Nanobody mutants against a Vibrio GTP cyclohydrolase

Target sequence: MFIVSITYTSEMSKIDKYLEEHISYLDKYYEKGSFIASGRKVPRTGGVILATAGNRGDLEQILDEDPFKVHHLADYEIIEFIPTKSAPELASLVQSNG

Starting nanobody sequence: QVQLQESGGGLVQPGGSLRLSCAASGRALSAISVGWFRQAPGKGREFVASITALFGNTDYTDSVKGRFTISRDNAKNTMYLQMNNLKPEDTATYYCARVFDWGPPRDAKSASHWGQGTQVTVSS

The predicted pose of the binder on its target:
Amino acid sequence: MFIVSITYTSEMSKIDKYLEEHISYLDKYYEKGSFIASGRKVPRTGGVILATAGNRGDLEQILDEDPFKVHHLADYEIIEFIPTKSAPELASLVQSNG
Amino acid sequence: QVQLQESGGGLVQPGGSLRLSCAASGRALSAISVGWFRQAPGKGREFVASITALFGNTDYTDSVKGRFTISRDNAKNTMYLQMNNLKPEDTATYYCARVFDWGPPRDAKSASHWGQGTQVTVSS
């Protein structure tokens, strides 16, 4: 399981131009089951994605499609972790990653 | 791809109440963040209220706090705006829209998939 931390490196006017394309990209990978949750950072310096993939390399290919990455608007940090416990509402996500 | 349709607008006296509805199709409202915006003549669309997908957190512009309540019914796939103690300043076309969680908060630039709008007129 992965946490992706996205930090904007471009002016917000450029980020906002690609915002709708970015959200459509997120929708694609929610539908495929790769993305579990996501949201903007507070303050608005980037965003966070909770994701599944077969390995880090598969995730990197998924992230290469992000309009923010395609247009060089942000830095991406990937943290891999093994989910060993969750709230009851999320237990099937931990088990389904099996 | 979500489609949104507003209803429930009308003419009401100051101090009155209206309930707006936003019926969604194509996506479950539980899976997206949605909100209400309004546009008075000669002005841009301004944020009124929003509700988040996952936890249902609500946000309101300051001028409607305590008077308006946003809610959703996931079984009916419908979002609502209960408007109480209406004022002439609330007169506008009201739109429901999908809200981009990654965009600037309380901003029409963070919204898409706009409905067609419903007119609310508050006059004596």

The target is a GTP cyclohydrolase from Vibrio, possibly a single domain of it. Numbering runs sequentially along each chain, without an antibody numbering scheme. All structures and binding outcomes here are computed predictions, not measurements.

The site combines helical target residues, including L19, E20, H22, I23, L26, D27 and F68, with strand residues such as I6, S38, G39, R40, G47 and I49, and the loop residue R44. The nanobody meets it mostly through CDR3. Its F100 lies on the helix, W102 reaches between helix and strands, D101 makes a backbone hydrogen bond to target R40, and P104 rests on target R44. Binder R98 and, from CDR1, R27 form salt bridges with target D27. The starting design is the first running best.

The first mutant is F100A, at the CDR3 ring that packs against target L19, E20 and I23. Predicted affinity is much lower, and no reliable bound arrangement emerges. A methyl group probably cannot cover the nonpolar helix surface that the ring covers.

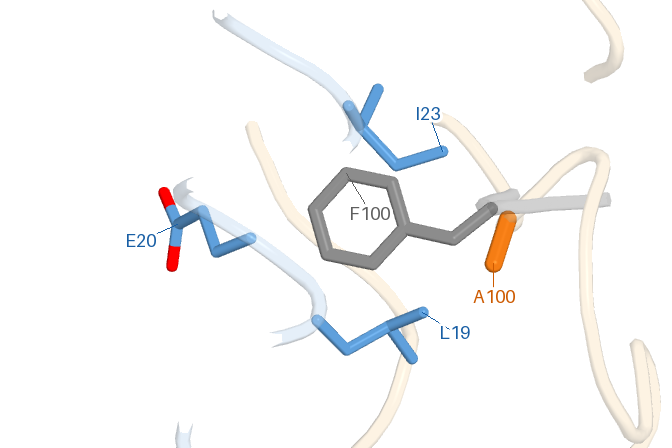
F100A laid onto the earlier pose beside target L19, E20 and I23, with the old side chain gray, the new one orange and the target residues blue. Only one of the repeated predictions is pictured each time, with dashes for its possible hydrogen bonds; the text counts only contacts that most of the models share.

G103S adds a small polar side chain to a CDR3 glycine that only grazes target L19, R40 and R44. This is predicted to diminish binding sharply, and the complex becomes uncertain. Glycine may matter for the room it leaves, or for the backbone angles it allows next to W102.

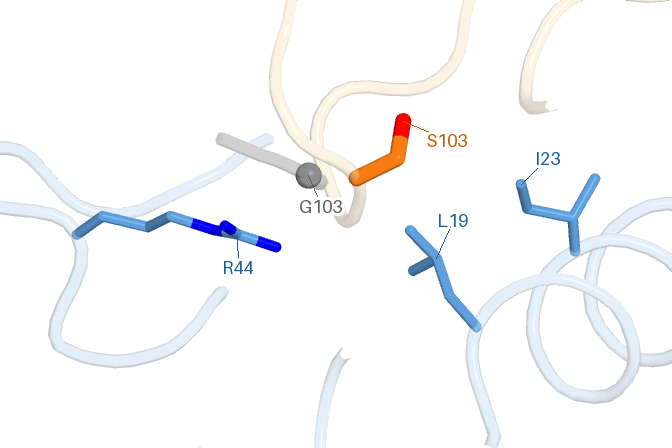
G103S with target L19, I23 and R44.

S110G strips the side chain from a CDR3 serine that has no steady target contact. Predicted affinity is about unchanged, so the serine stays. Glycine makes no lasting contact either, and the hydroxyl appears to contribute little.

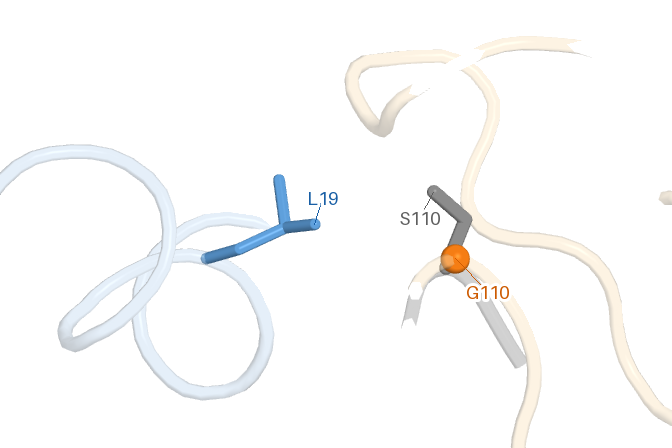
S110G with target L19.

G103E puts an acidic side chain on the glycine that brushes target L19, R40 and R44. Predicted affinity falls steeply, with no dependable placement of the nanobody. Glutamate could in principle pair with either arginine, but its bulk or its backbone preferences seem to outweigh any such attraction.

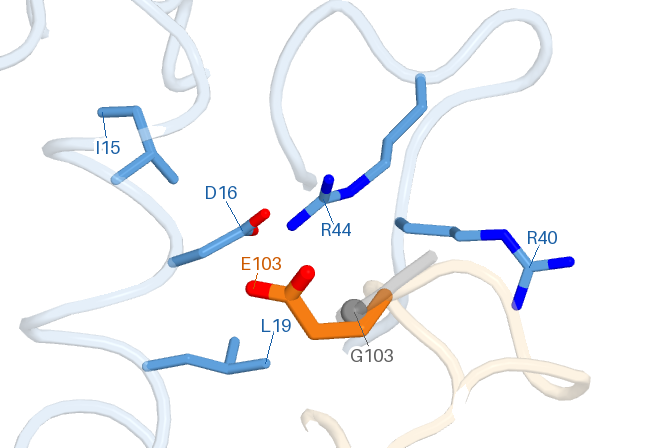
G103E laid onto the earlier pose, with target I15, D16, L19, R40 and R44.

R27M replaces the CDR1 arginine that forms a salt bridge with target D27. Binding is predicted to stay much the same, and arginine is retained. The uncharged methionine only skims D27. That bridge looks dispensable here, perhaps because binder R98 also pairs with the aspartate.

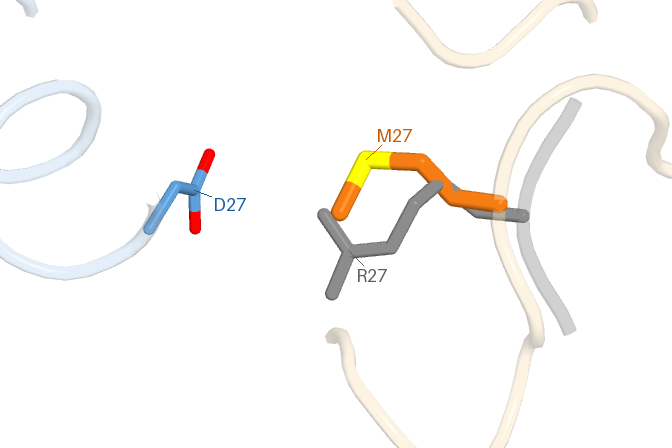
R27M with target D27.

N57I/S110A changes two polar residues, in CDR2 and CDR3, neither in steady contact with the target. The pair is predicted to boost binding and becomes the running best. I57 stays clear of the target, while A110 lightly touches target L19. A methyl group could suit that leucine better than a hydroxyl, but the contact is faint and neither replacement is tested alone.

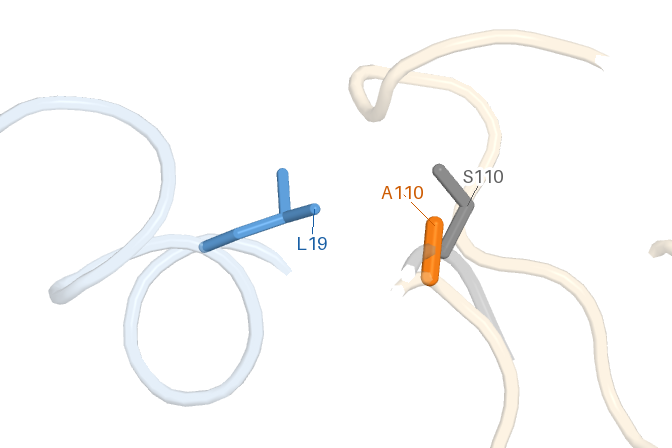
S110A with target L19.

D101S shortens and neutralizes the CDR3 residue that makes a backbone hydrogen bond to target R40. The result is a far lower predicted affinity and no convincing bound structure. A backbone bond need not depend on the side chain, so the aspartate probably does something more, such as holding the loop in shape or complementing the nearby positive charge.

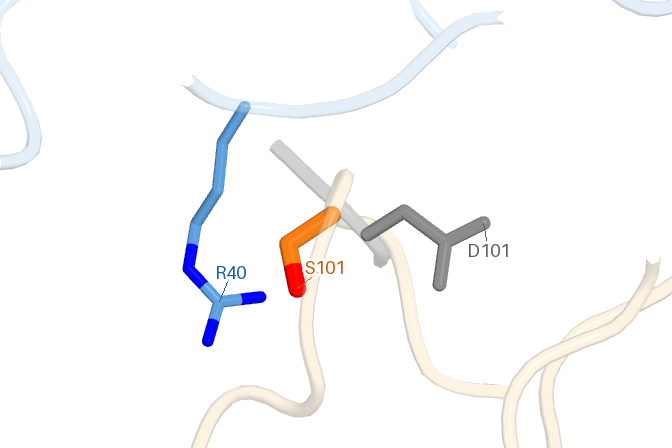
D101S laid onto the earlier pose, with target R40.

F100L swaps the ring lying on target L19, E20 and I23 for a branched aliphatic side chain. Predicted affinity is higher, and L100 joins the running best. Leucine packs on the same residues, while binder W102 gives up its packing on target S38. Taken with F100A, this suggests that the position needs nonpolar bulk, and that leucine fits the helix more comfortably than a flat ring.

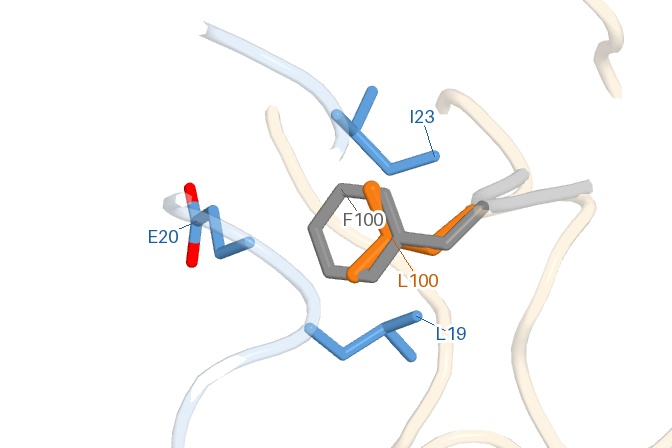
F100L with target L19, E20 and I23.

G103A adds just a methyl group to the glycine near target L19, R40 and R44. It is predicted to diminish binding greatly, and the nanobody has no well-defined position. Serine, glutamate and alanine differ in charge and polarity yet fare alike, which points to a need for glycine's small size or backbone freedom.

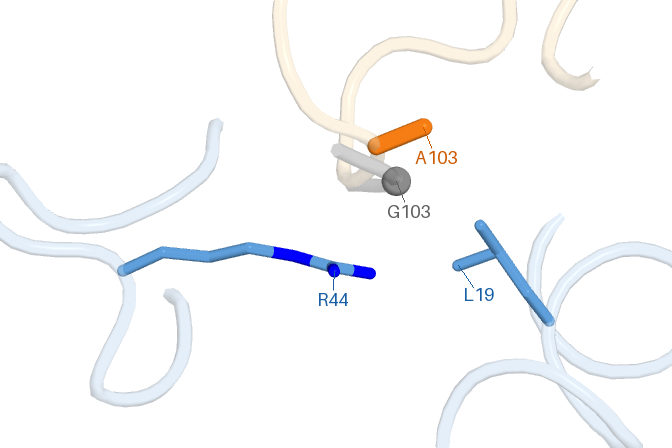
G103A with target L19 and R44.

L29I/T52L alters a CDR1 and a CDR2 residue, both without steady target contacts. Predicted affinity rises, and both replacements are carried forward. Neither new side chain engages the target, so the contacts do not explain the gain. An effect on the packing of the nanobody's own loops is possible.

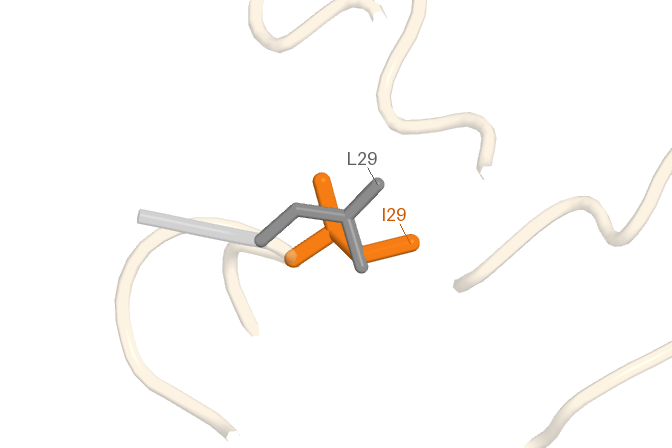
L29I, with no target residue close enough to be drawn.

A31G/L100F trims a CDR1 alanine that has no steady contact and restores phenylalanine where leucine packs on target L19, E20 and I23. Predicted affinity is much lower. Binder G31 makes no contact, F100 covers the same helix residues, and binder P104 now packs on target R44. The direction agrees with the earlier preference for leucine, though a more flexible CDR1 could share the responsibility.

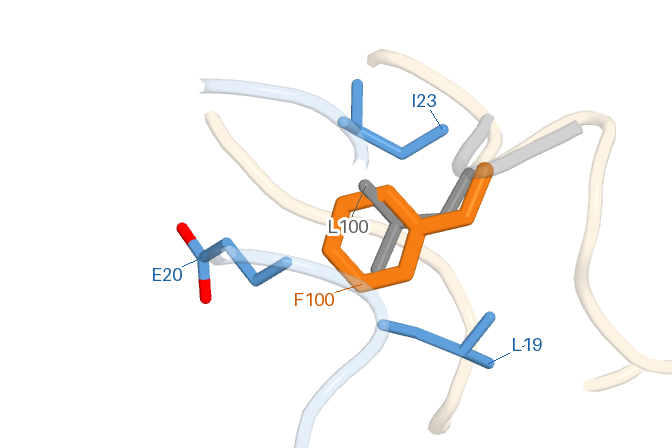
L100F with target L19, E20 and I23.

A31T gives that same noncontacting CDR1 alanine a larger, polar side chain. The prediction shows essentially no change in binding, and the running best stands. Threonine also stays off the target, consistent with a position that has room for it but offers it no partner.

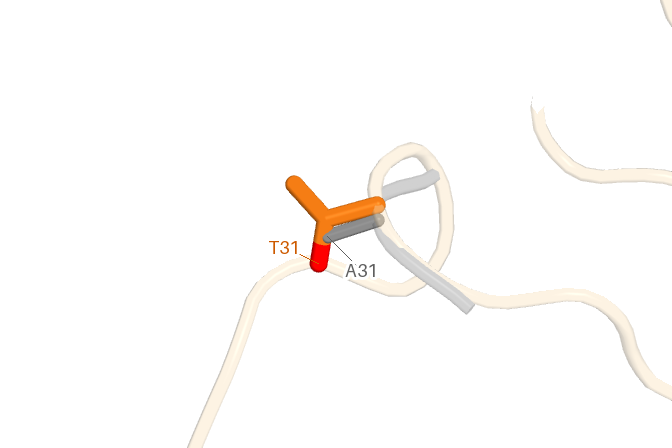
A31T, with no target residue close enough to be drawn.

A31T/F55G/D107E/A108P spans all three CDRs, at positions that have no steady target contact. The combination is predicted to boost binding and becomes the running best. The new residues still do not engage the target, but salt bridges appear elsewhere, from binder R27 to target E31 and from binder K109 to target D16. Proline may stiffen CDR3 and help aim the adjacent lysine. A31T makes little difference alone, and the other replacements are not separated, so the credit belongs to the set.

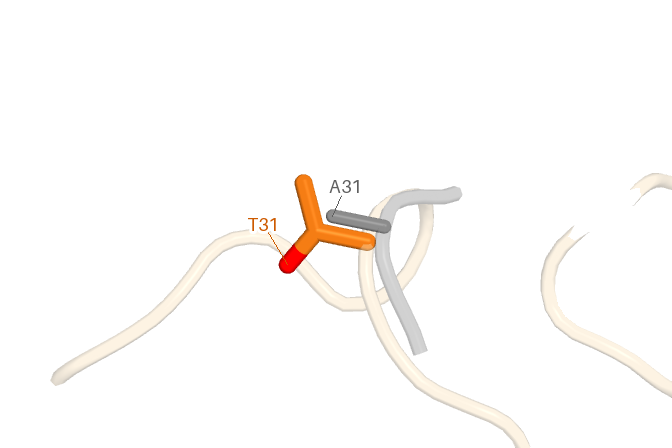
A31T in the combined mutant, with no target residue near enough to appear.

R27A/L100M/P104A/P105T changes the arginine bridging target D27 and E31, the leucine on target L19, E20 and I23, and two CDR3 prolines. Of these, P104 grazes target D16 and R44, and P105 grazes target R40. Predicted affinity drops a long way, and no trustworthy complex is found. Losing both prolines could loosen the loop, but the salt bridges from R27 and the leucine go at the same time, leaving the cause open.

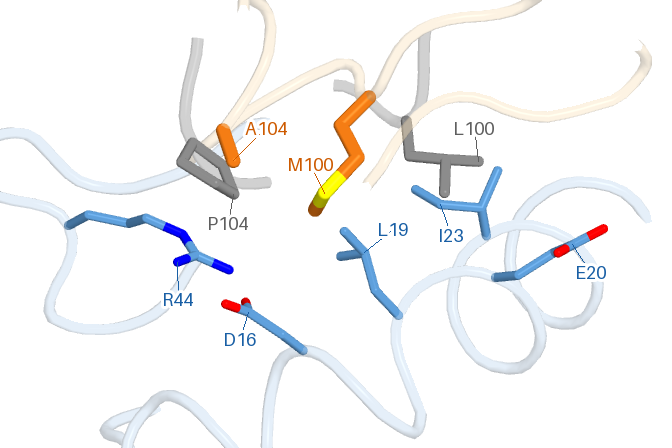
L100M and P104A laid onto the earlier pose, with target D16, L19, E20, I23 and R44.

L100F/A110G replaces the leucine on target L19, E20 and I23 and the alanine that lightly touches L19. Together they are predicted to diminish binding markedly. F100 keeps the helix contacts and binder P104 again packs on target R44, but G110 has no steady contact and binder R27 loses its bridge to target E31. The ring may shift how the nanobody sits. Glycine at 110 is neutral against serine earlier, which makes phenylalanine the likelier cause without ruling out the lost methyl group.

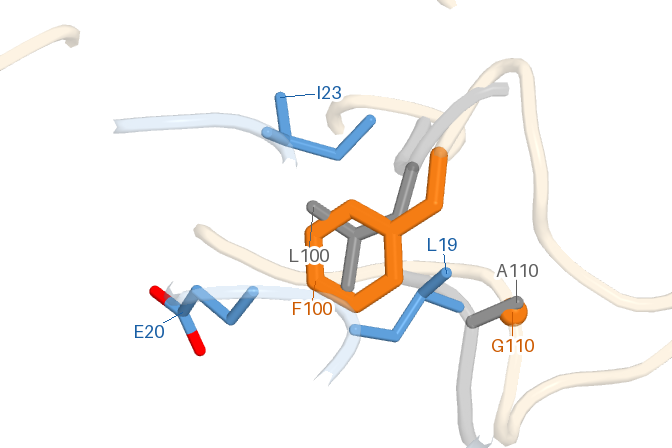
L100F and A110G with target L19, E20 and I23.

L100F/W102F changes the helix-facing leucine together with the tryptophan, which packs on target I6, H22, I23, L26, G39, G47, I49 and F68 and makes a backbone hydrogen bond to target R44. Predicted affinity is far lower, and the binding mode is unresolved. Other mutants carrying L100F keep a defined interface, so the smaller ring at 102 is suspect. It probably fills the largely nonpolar pocket less completely than the indole does.

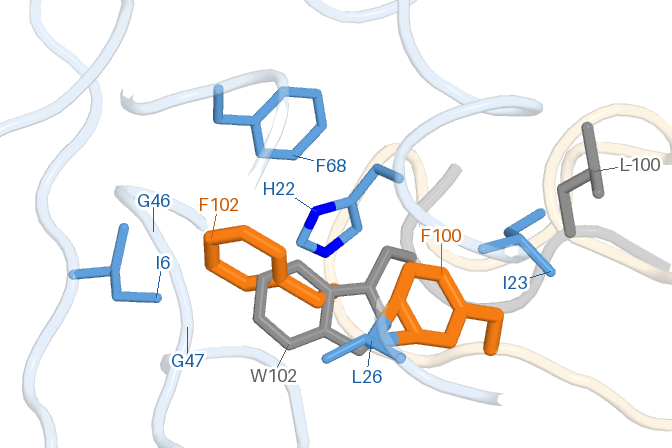
W102F and L100F with target I6, H22, I23, L26, G46, G47 and F68.

W102M/G103S/P104Y/H113R replaces that pocket tryptophan, the glycine and proline that follow it near target R44, and a CDR3 histidine that brushes target E20. A large loss of binding is predicted, with no credible docked structure. G103S has such an effect alone in the starting design, so the other replacements cannot be judged individually. Any attraction between the new arginine and E20 is not enough to compensate.

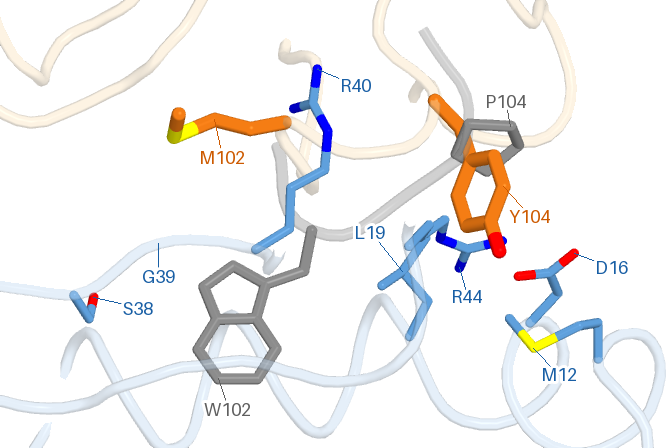
W102M and P104Y laid onto the earlier pose, with target M12, D16, L19, S38, G39, R40 and R44.

P105M/S112T changes the CDR3 proline that grazes target R40 and the serine that packs on target E20. Predicted affinity is lower, and the pair is not kept. M105 and T112 make the same contacts as their predecessors, but the bridge from binder R27 to target E31 disappears. A looser loop or the added methyl group beside the helix could be nudging the nanobody out of place.

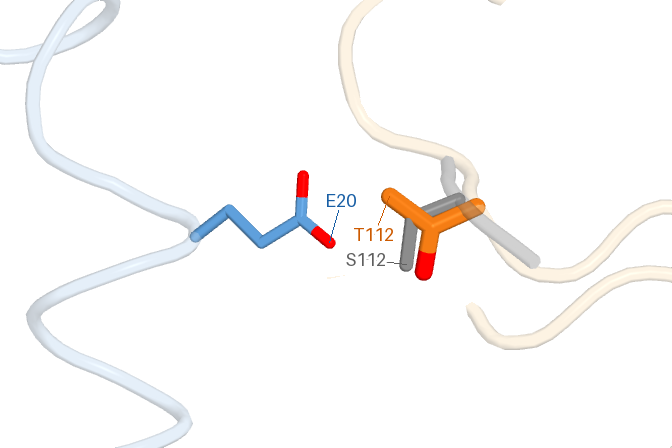
S112T with target E20.

The overall best carries L29I/A31T/T52L/F55G/N57I/F100L/D107E/A108P/S110A. Its predicted affinity is far higher than that of the starting design, and its interface is modeled with confidence.

Final nanobody sequence: QVQLQESGGGLVQPGGSLRLSCAASGRAISTISVGWFRQAPGKGREFVASILALGGITDYTDSVKGRFTISRDNAKNTMYLQMNNLKPEDTATYYCARVLDWGPPREPKAASHWGQGTQVTVSS

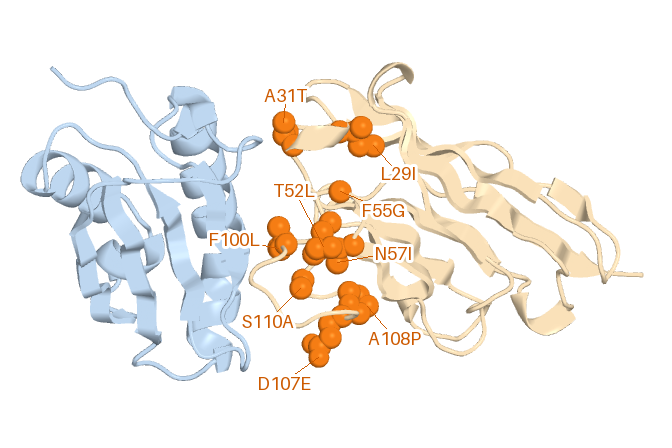
The whole final complex, with the target pale blue, the binder pale orange and the side chains that differ from the start as orange spheres.

Against this target, the predictions favor a CDR3 built around binder positions 100 to 103. Position 100 needs a substantial nonpolar side chain on target L19, E20 and I23, with leucine preferred to phenylalanine and alanine apparently too small. Position 101 favors aspartate over serine beside target R40. Tryptophan at 102 fills the pocket between helix and strands, and although it is never replaced alone, both mutants that lack it fare poorly. Position 103 favors glycine over every side chain tried.

Around this core, the best model sets basic residues against the target's acidic ones, with binder R98 on D27, R27 on D27 and E31, and K109 on D16, while binder S112 packs on target E20. These look like supporting contacts, since R27 can give way to methionine in the starting design with little predicted effect. Positions away from the target are worth varying, as several predicted gains arise there in combination. The predictions argue against adding a side chain at 103, returning a ring to 100 or swapping D101 for serine, and, less certainly, against shrinking W102 or removing the prolines at 104 and 105.